# Mutating a nanobody against nucleotide pyrophosphohydrolase

The target is a nucleotide pyrophosphohydrolase from Eubacteriales.

Target sequence: MSDFGFKQMQAIQIELQEKYKEIWGGLSPEKGRDTLLWMIIEAGEAADIIKKDGDKKIVEDIEVRNHFIEEMCDVFMYLNDVMLCYNITPEELEKIYLDKHQRNLKRW

Starting nanobody: EVQLVESGGGLVQPGRSLTLSCAASGFIFSLFLMGWYRQAPGKQRELVAAISSYHAYYADSVKGRFTISRDNAKNSIYLQMNSLRPEDTALYYCAAEMGVVMRAYWGQGTQVTVSS

The predicted pose of the binder on its target:
Amino acid sequence: MSDFGFKQMQAIQIELQEKYKEIWGGLSPEKGRDTLLWMIIEAGEAADIIKKDGDKKIVEDIEVRNHFIEEMCDVFMYLNDVMLCYNITPEELEKIYLDKHQRNLKRW
Amino acid sequence: EVQLVESGGGLVQPGRSLTLSCAASGFIFSLFLMGWYRQAPGKQRELVAAISSYHAYYADSVKGRFTISRDNAKNSIYLQMNSLRPEDTALYYCAAEMGVVMRAYWGQGTQVTVSS
């Protein structure tokens, strides 16, 4: 079982951004808003699969399932690019995520 | 429905200039990396110039001769091609690209022929 997480995902995005830096111009805080908008657009692509194919095919049809997972991957690629735009580290995300989780456990 | 419509191609003599235009519709223009690609017969399509709201890029073969520009109010990009040479002969395509997710929209192309 691989240990795939935000550290590895950010390293992948850094490699990709460096490869195409001359064409894309790199990531920076000024790009954060537009990068977040791209993430939202890709989430819409995932939602379109649910509307067209339905929950059952996503669970049971390997081609539909893999297509849906690809759209989820695209969402994560942009999320990590947003984090990189603002220099948000995986460690910062983990700290806040786990703290949020503890607050949610005490909600009631 | 995304549409990209190129214009401005033609036959010109070496050393002359042309301006290509690409009018876009059907997407949020300011978010996209817009580009000009070209393809000569028997060759792979190659990126000539690209422009975002933040950055412009030029292939080495055209630096100093070609200028890409962007008019967000008209949803258009332009390619000013100066000091044209026979090796610039190609079908020129406008493209709108989404970067990391490898989605691109393409125009039909406009032919540029540089010949004596």
């Amino acid at each position: 079982m691989s240990d795939f997480g935000f550290k590895q995902m950010q390293a992948i995005q850094i490699e990709l951004q460096e490869k195409y830096k001359e064409i894309w111009g790199g990531l920076s805080p000024e790009k954060g808003r537009d990068t977040l908008l791209w993430m939202i657009i890709e989430a819409g692509e995932a939602a379109d699969i649910i509307k067209k194919d339905g929950d059952k095919k996503i669970v049971e049809d390997i081609e539909v399932r893999n297509h849906f997972i690809e759209e989820m991957c695209d969402v994560f690629m942009y999320l990590n690019d947003v984090m990189l735009c603002y220099n948000i580290t995986p460690e910062e995300l983990e700290k806040i995520y786990l703290d949020k989780h503890q607050r949610n456990l005490k909600r009631w | 429905e995304v549409q990209l419509v190129e214009s401005g191609g033609g036959l010109v003599q070496p050393g002359r200039s042309l301006t290509l235009s690409c009018a876009a519709s059907g997407f949020i223009f300011s978010l996209f990396l817009m580009g000009w690609y070209r393809q000569a017969p028997g060759k792979q399509r190659e990126l000539v110039a690209a422009i975002s709201s933040y950055h412009a890029y030029y292939a080495d073969s055209v630096k100093g001769r070609f200028t890409i520009s962007r008019d967000n109010a008209k949803n258009s990009i332009y390619l000013q091609m100066n000091s044209l040479r026979p090796e610039d002969t190609a079908l020129y395509y406008c493209a709108a690209e989404m970067g990391v997710v490898m989605r691109a929209y393409w125009g039909q192309g406009t032919q540029v022929t540089v010949s004596s």

All structures here are computer models, and all effects on binding are predicted from them rather than measured.

## 1. What does A50→L do in the binder's CDR2?

Result: The mutation is predicted to impair binding. A50 only grazes target I23, and with leucine the binder cannot be placed reliably. There may be too little room here for a larger side chain.

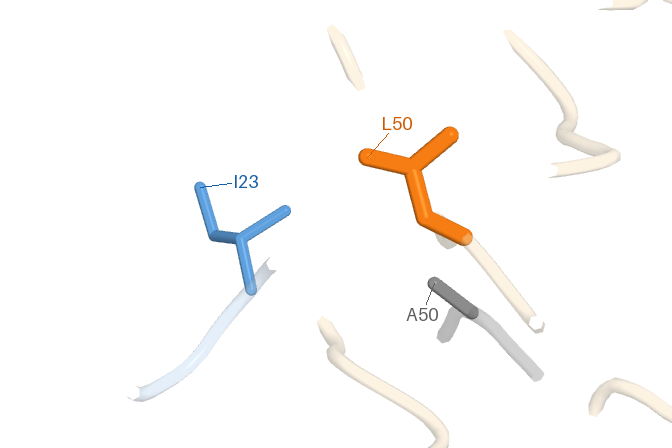
A50→L beside target I23, with the old side chain gray, the new one orange and the target blue. Here and below, any dashes link polar atoms that lie close in one sampled model; some don't hold up in repeat predictions, and the text doesn't count them.

## 2. How does Y57→L + R103→P fare?

Result: This variant is expected to be a weaker binder. In CDR2, Y57 rests against target E22 and I23, while R103 in CDR3 forms salt bridges with target E42 and E71. The variant has no dependable bound model, and losing either the ring or the charge could be responsible.

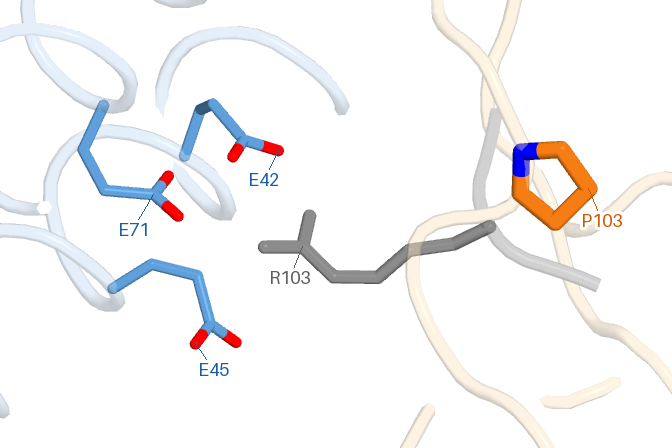
R103→P with target E42, E45 and E71.

## 3. What follows from V101→Y in CDR3?

Result: The modelled interaction is about as strong as before, and valine stays. V101 contacts target E42, D74 and Y78. Tyrosine lies against target L16, M77 and Y78 and hydrogen-bonds to Q13 and D81. Losses nearby may cancel these gains: binder V100 leaves target M77 and Y78, and binder R103 loses its bridge to E42.

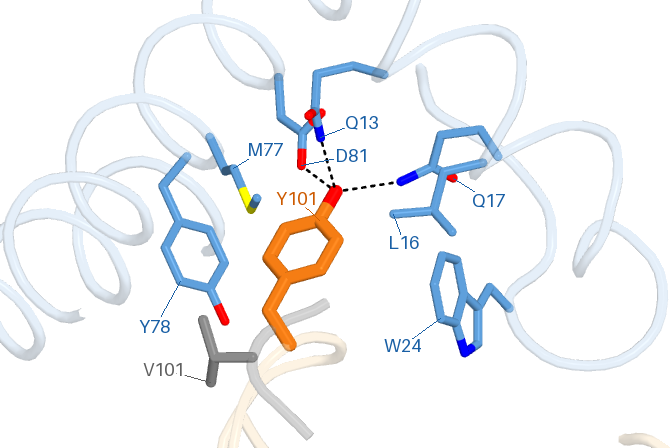
V101→Y among target Q13, L16, M77, Y78 and D81.

## 4. What happens with H55→P in CDR2?

Result: Proline is predicted to be harmful. H55 hydrogen-bonds to the backbone of target E22 and touches G25. Proline cannot donate that bond and restricts the loop, which may explain why the variant finds no convincing fit.

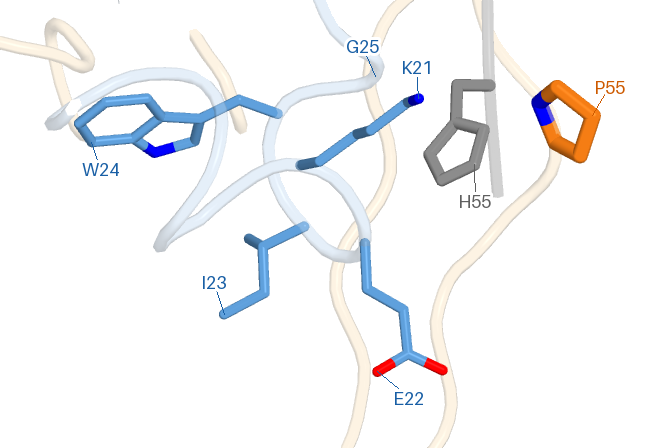
H55→P beside target residues K21 through G25.

## 5. How does L33→V in CDR1 affect binding?

Result: The modelled interaction gets weaker. L33 only brushes target I23 and W24, yet the shorter, beta-branched valine leaves the binder's placement uncertain. Such light contacts do not explain the loss.

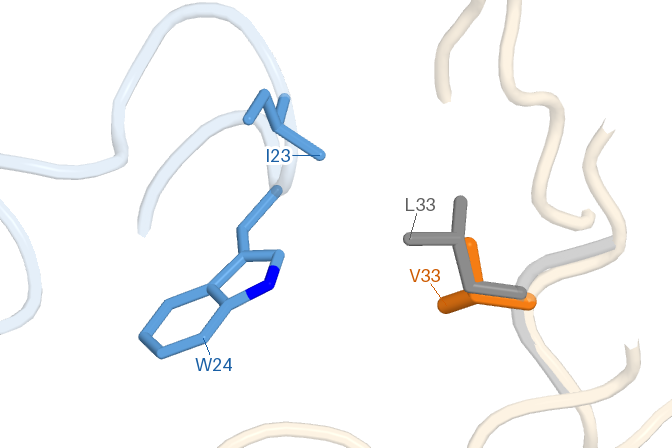
L33→V near target I23 and W24.

## 6. What does F32→Y + R103→H do?

Result: The pair is predicted to be harmless, but brings no gain and is not kept. In CDR1, tyrosine loses the contact F32 has with target W38. In CDR3, histidine replaces salt bridges to target E42 and E71 with a hydrogen bond to E42. New contacts may compensate: binder M98 meets target I41, and the backbone of binder V101 hydrogen-bonds to target Y78.

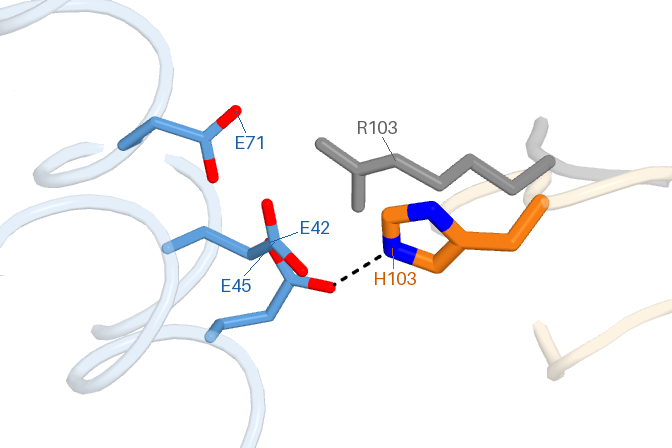
R103→H with target E42, E45 and E71.

## 7. How does F32→I + A50→L + H55→Y + G99→D fare?

Result: A weaker binder is expected. The original residues touch target W38 (F32), E22 and G25 (H55) and, faintly, I23 (A50) and W24 (G99). No trustworthy complex emerges for the variant. A50→L is a suspect, being unfavorable alone, but the others may contribute.

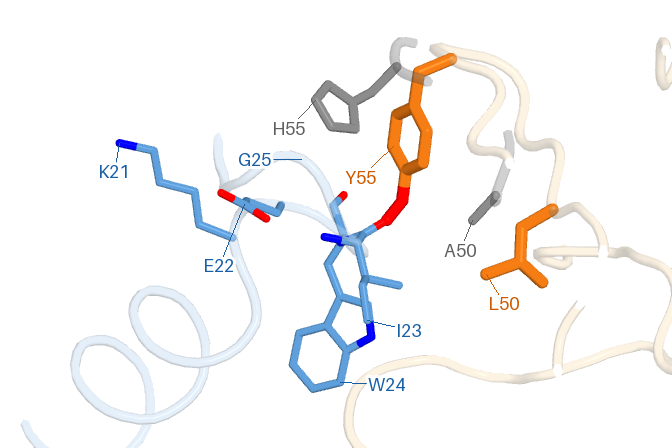
H55→Y and A50→L beside target residues K21 through G25.

## 8. What comes of F32→Y + L33→I + V100→I + R103→P?

Result: These mutations are predicted to impair binding. They alter CDR1 near target I23, W24 and W38, enlarge the valine lying against target L16, M77 and Y78, and remove the arginine that pairs with target glutamates. The new arrangement is too uncertain to interpret. Variant 2 also contains R103→P, but neither isolates it.

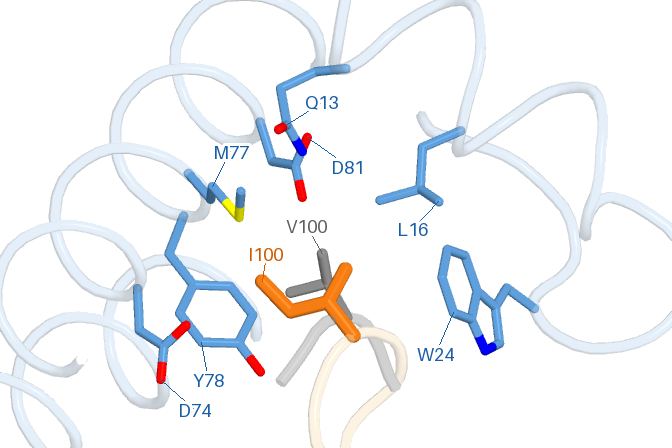
V100→I among target residues including L16, M77 and Y78.

## 9. What happens with G99→P in CDR3?

Result: The modelled interaction gets stronger, making this the running best. Glycine hardly reaches target W24, whereas proline sits against both W24 and W38. Its backbone hydrogen-bonds to target Y78, taking over from binder M98, which now leans on target I41 and Y78. Binder F32 loses its W38 contact. Proline's ring suits aromatic surfaces and may also steady the loop.

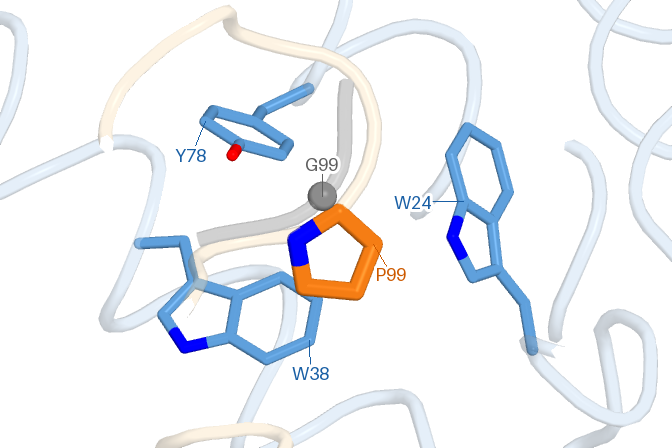
G99→P with target W24, W38 and Y78.

## 10. How does F32→Y + M102→F affect binding?

Result: The pair is predicted to be helpful and joins P99 in the running best. Binder position 32 makes no lasting contact before or after. In CDR3, M102 has no steady partner, but phenylalanine meets target Y20 and W24, and binder H55 also reaches W24. Aromatic packing plausibly contributes, though neither mutation is tested alone.

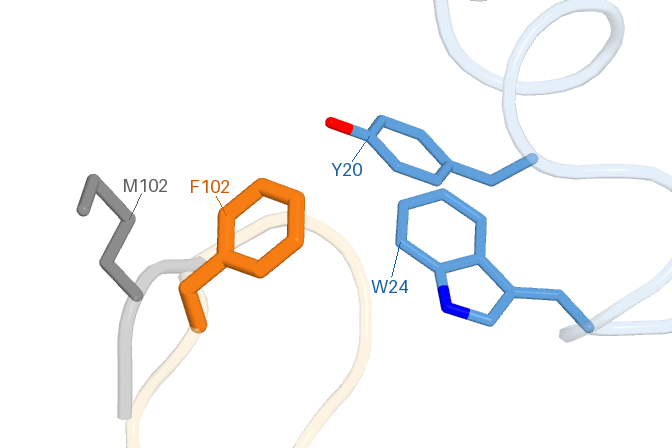
M102→F with target Y20 and W24.

## 11. What does Y57→R + F102→L do?

Result: The modelled interaction weakens. Y57 lies against target E22 and I23, whereas arginine merely skims Y20 and I23. Leucine gives up F102's contacts with target Y20 and W24. Binder L47 and Y54 also lose contacts, and H55 its hydrogen bond. This stretch of the target seems to prefer broad rings, although the mutations' effects cannot be separated.

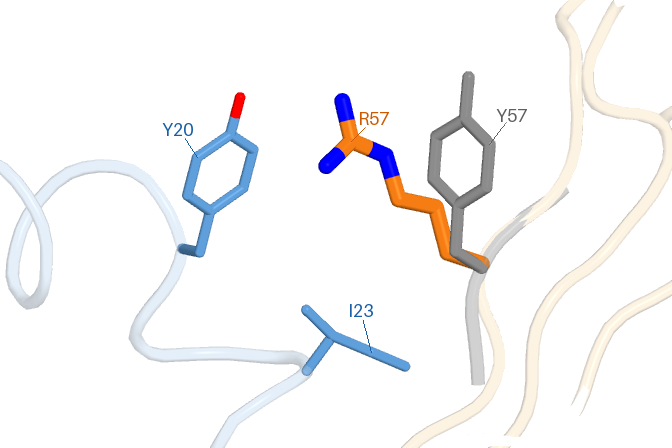
Y57→R near target Y20 and I23, with the old binder superimposed on the new pose.

## 12. What follows from V100→N + R103→H in CDR3?

Result: This combination is predicted to be harmful. Asparagine gains hydrogen bonds to target Q13 and D81 and keeps M77 and Y78, but loses valine's contacts with L16 and W24. Histidine forfeits R103's salt bridges to target E42, E71 and D74. The new bonds apparently do not repay the lost packing and charge pairing.

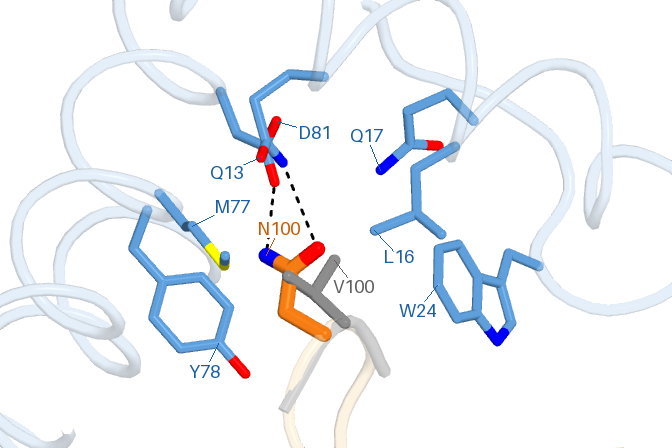
V100→N among target residues including Q13, M77, Y78 and D81.

## 13. How does Y54→F in CDR2 fare?

Result: Predicted binding is essentially unchanged, and tyrosine stays. Without the hydroxyl, the ring still touches target E30 but loses K31 and the hydrogen bond to D34. That bond may add little, perhaps because water can replace it.

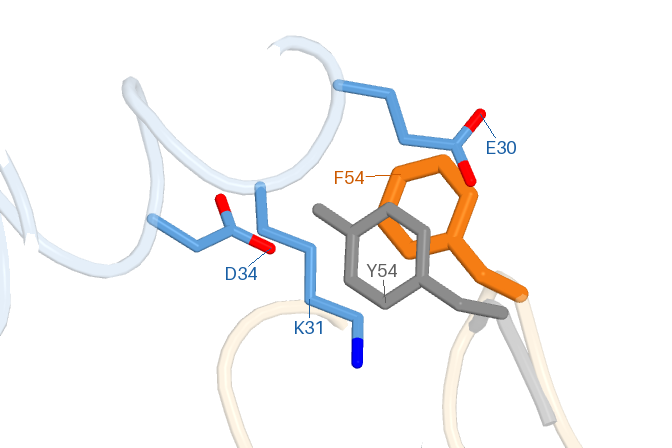
Y54→F with target E30, K31 and D34.

## 14. What comes of A56→I + M98→K + V100→T + R103→H?

Result: The set is predicted to improve binding, and all four mutations enter the running best. K98 gives up methionine's contacts with target I41 and Y78, keeps W38, and forms a salt bridge to E42. T100 keeps target Y78 and trades L16, W24 and M77 for a hydrogen bond to D81. Neither H103 nor position 56 in CDR2 steadily engages the target, while binder Y32 now meets target W38.

Lysine may make up for the lost R103 salt bridges, a replacement that variant 12 lacks, but no single mutation can be credited.

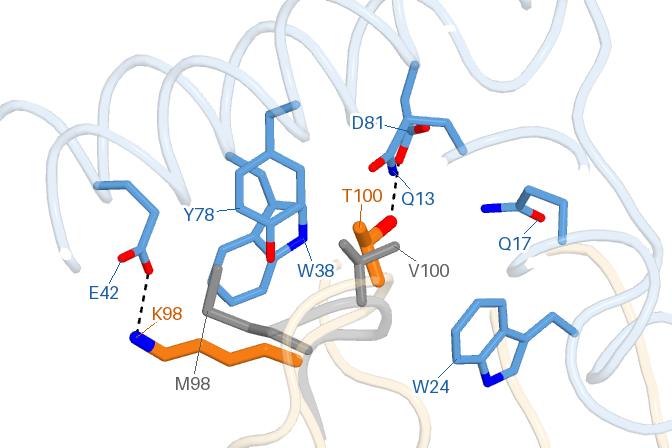
V100→T and M98→K with target residues including W38, E42, Y78 and D81.

## 15. What happens with L31→V + L33→A + Y57→L + V101→K?

Result: This variant is expected to be a much weaker binder. In CDR1, L31 contacts target D34 and W38. Binder L33 and Y57 lie near target I23, and V101 against target D74 and Y78. Shrinking three side chains and adding a charge may disrupt several patches, but without a reliable complex the cause stays open.

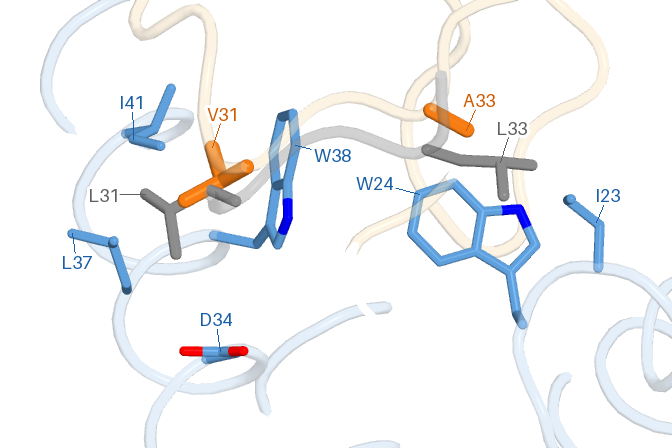
L31→V and L33→A with target residues including I23, W24, D34 and W38.

## 16. How does L31→H + Y32→V + L33→F + Y54→S affect binding?

Result: The modelled interaction gets far weaker. H31 hydrogen-bonds to target D34 and keeps the backbone bond to W38, but binder positions 31 and 32 both stop packing against that tryptophan. S54 retains target E30 while losing K31 and D34. There are gains too: F33 settles against target I23 and W24, and binder K98 pairs with target E45. Uncovering W38 may be costly, but the contacts do not clearly explain so large a drop.

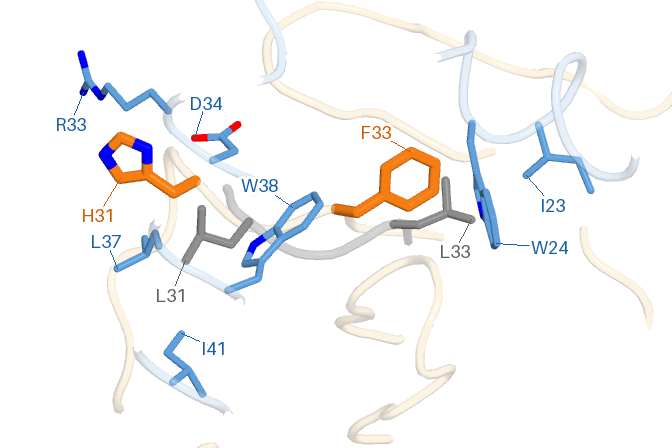
L31→H and L33→F with target residues including I23, W24, D34, L37 and W38.

## What the predictions favor

The best design overall is variant 14: EVQLVESGGGLVQPGRSLTLSCAASGFIFSLYLMGWYRQAPGKQRELVAAISSYHIYYADSVKGRFTISRDNAKNSIYLQMNSLRPEDTALYYCAAEKPTVFHAYWGQGTQVTVSS

It carries F32→Y + A56→I + M98→K + G99→P + V100→T + M102→F + R103→H. It is expected to be a much stronger binder than the start, with moderate confidence in its modelled interface.

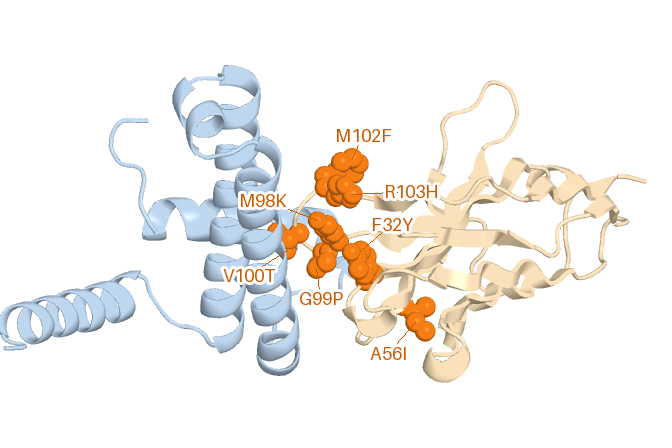
The final complex, with the target pale blue, the binder pale orange and the side chains that differ from the start as orange spheres.

The predictions favor a CDR3 fitted against target W38 and Y78, especially through proline at 99, the only mutation that helps when tested alone. Around it, the best combination offers a positive side chain at 98 for target E42, a small hydroxyl-bearing one at 100 for target D81, and valine at 101. Phenylalanine at 102 also appears favorable, although it has no steady contact in the final model.

Outside CDR3, they favor keeping binder L31 and an aromatic residue at 32 beside target W38, a ring at 54 near target E30, and H55, Y57 and framework L47 along target E22 to G25.

They argue against leucine at binder position 50, proline at 55 and valine at 33. On evidence from combined mutations only, they also discourage proline at 103 and replacing L31 or Y57.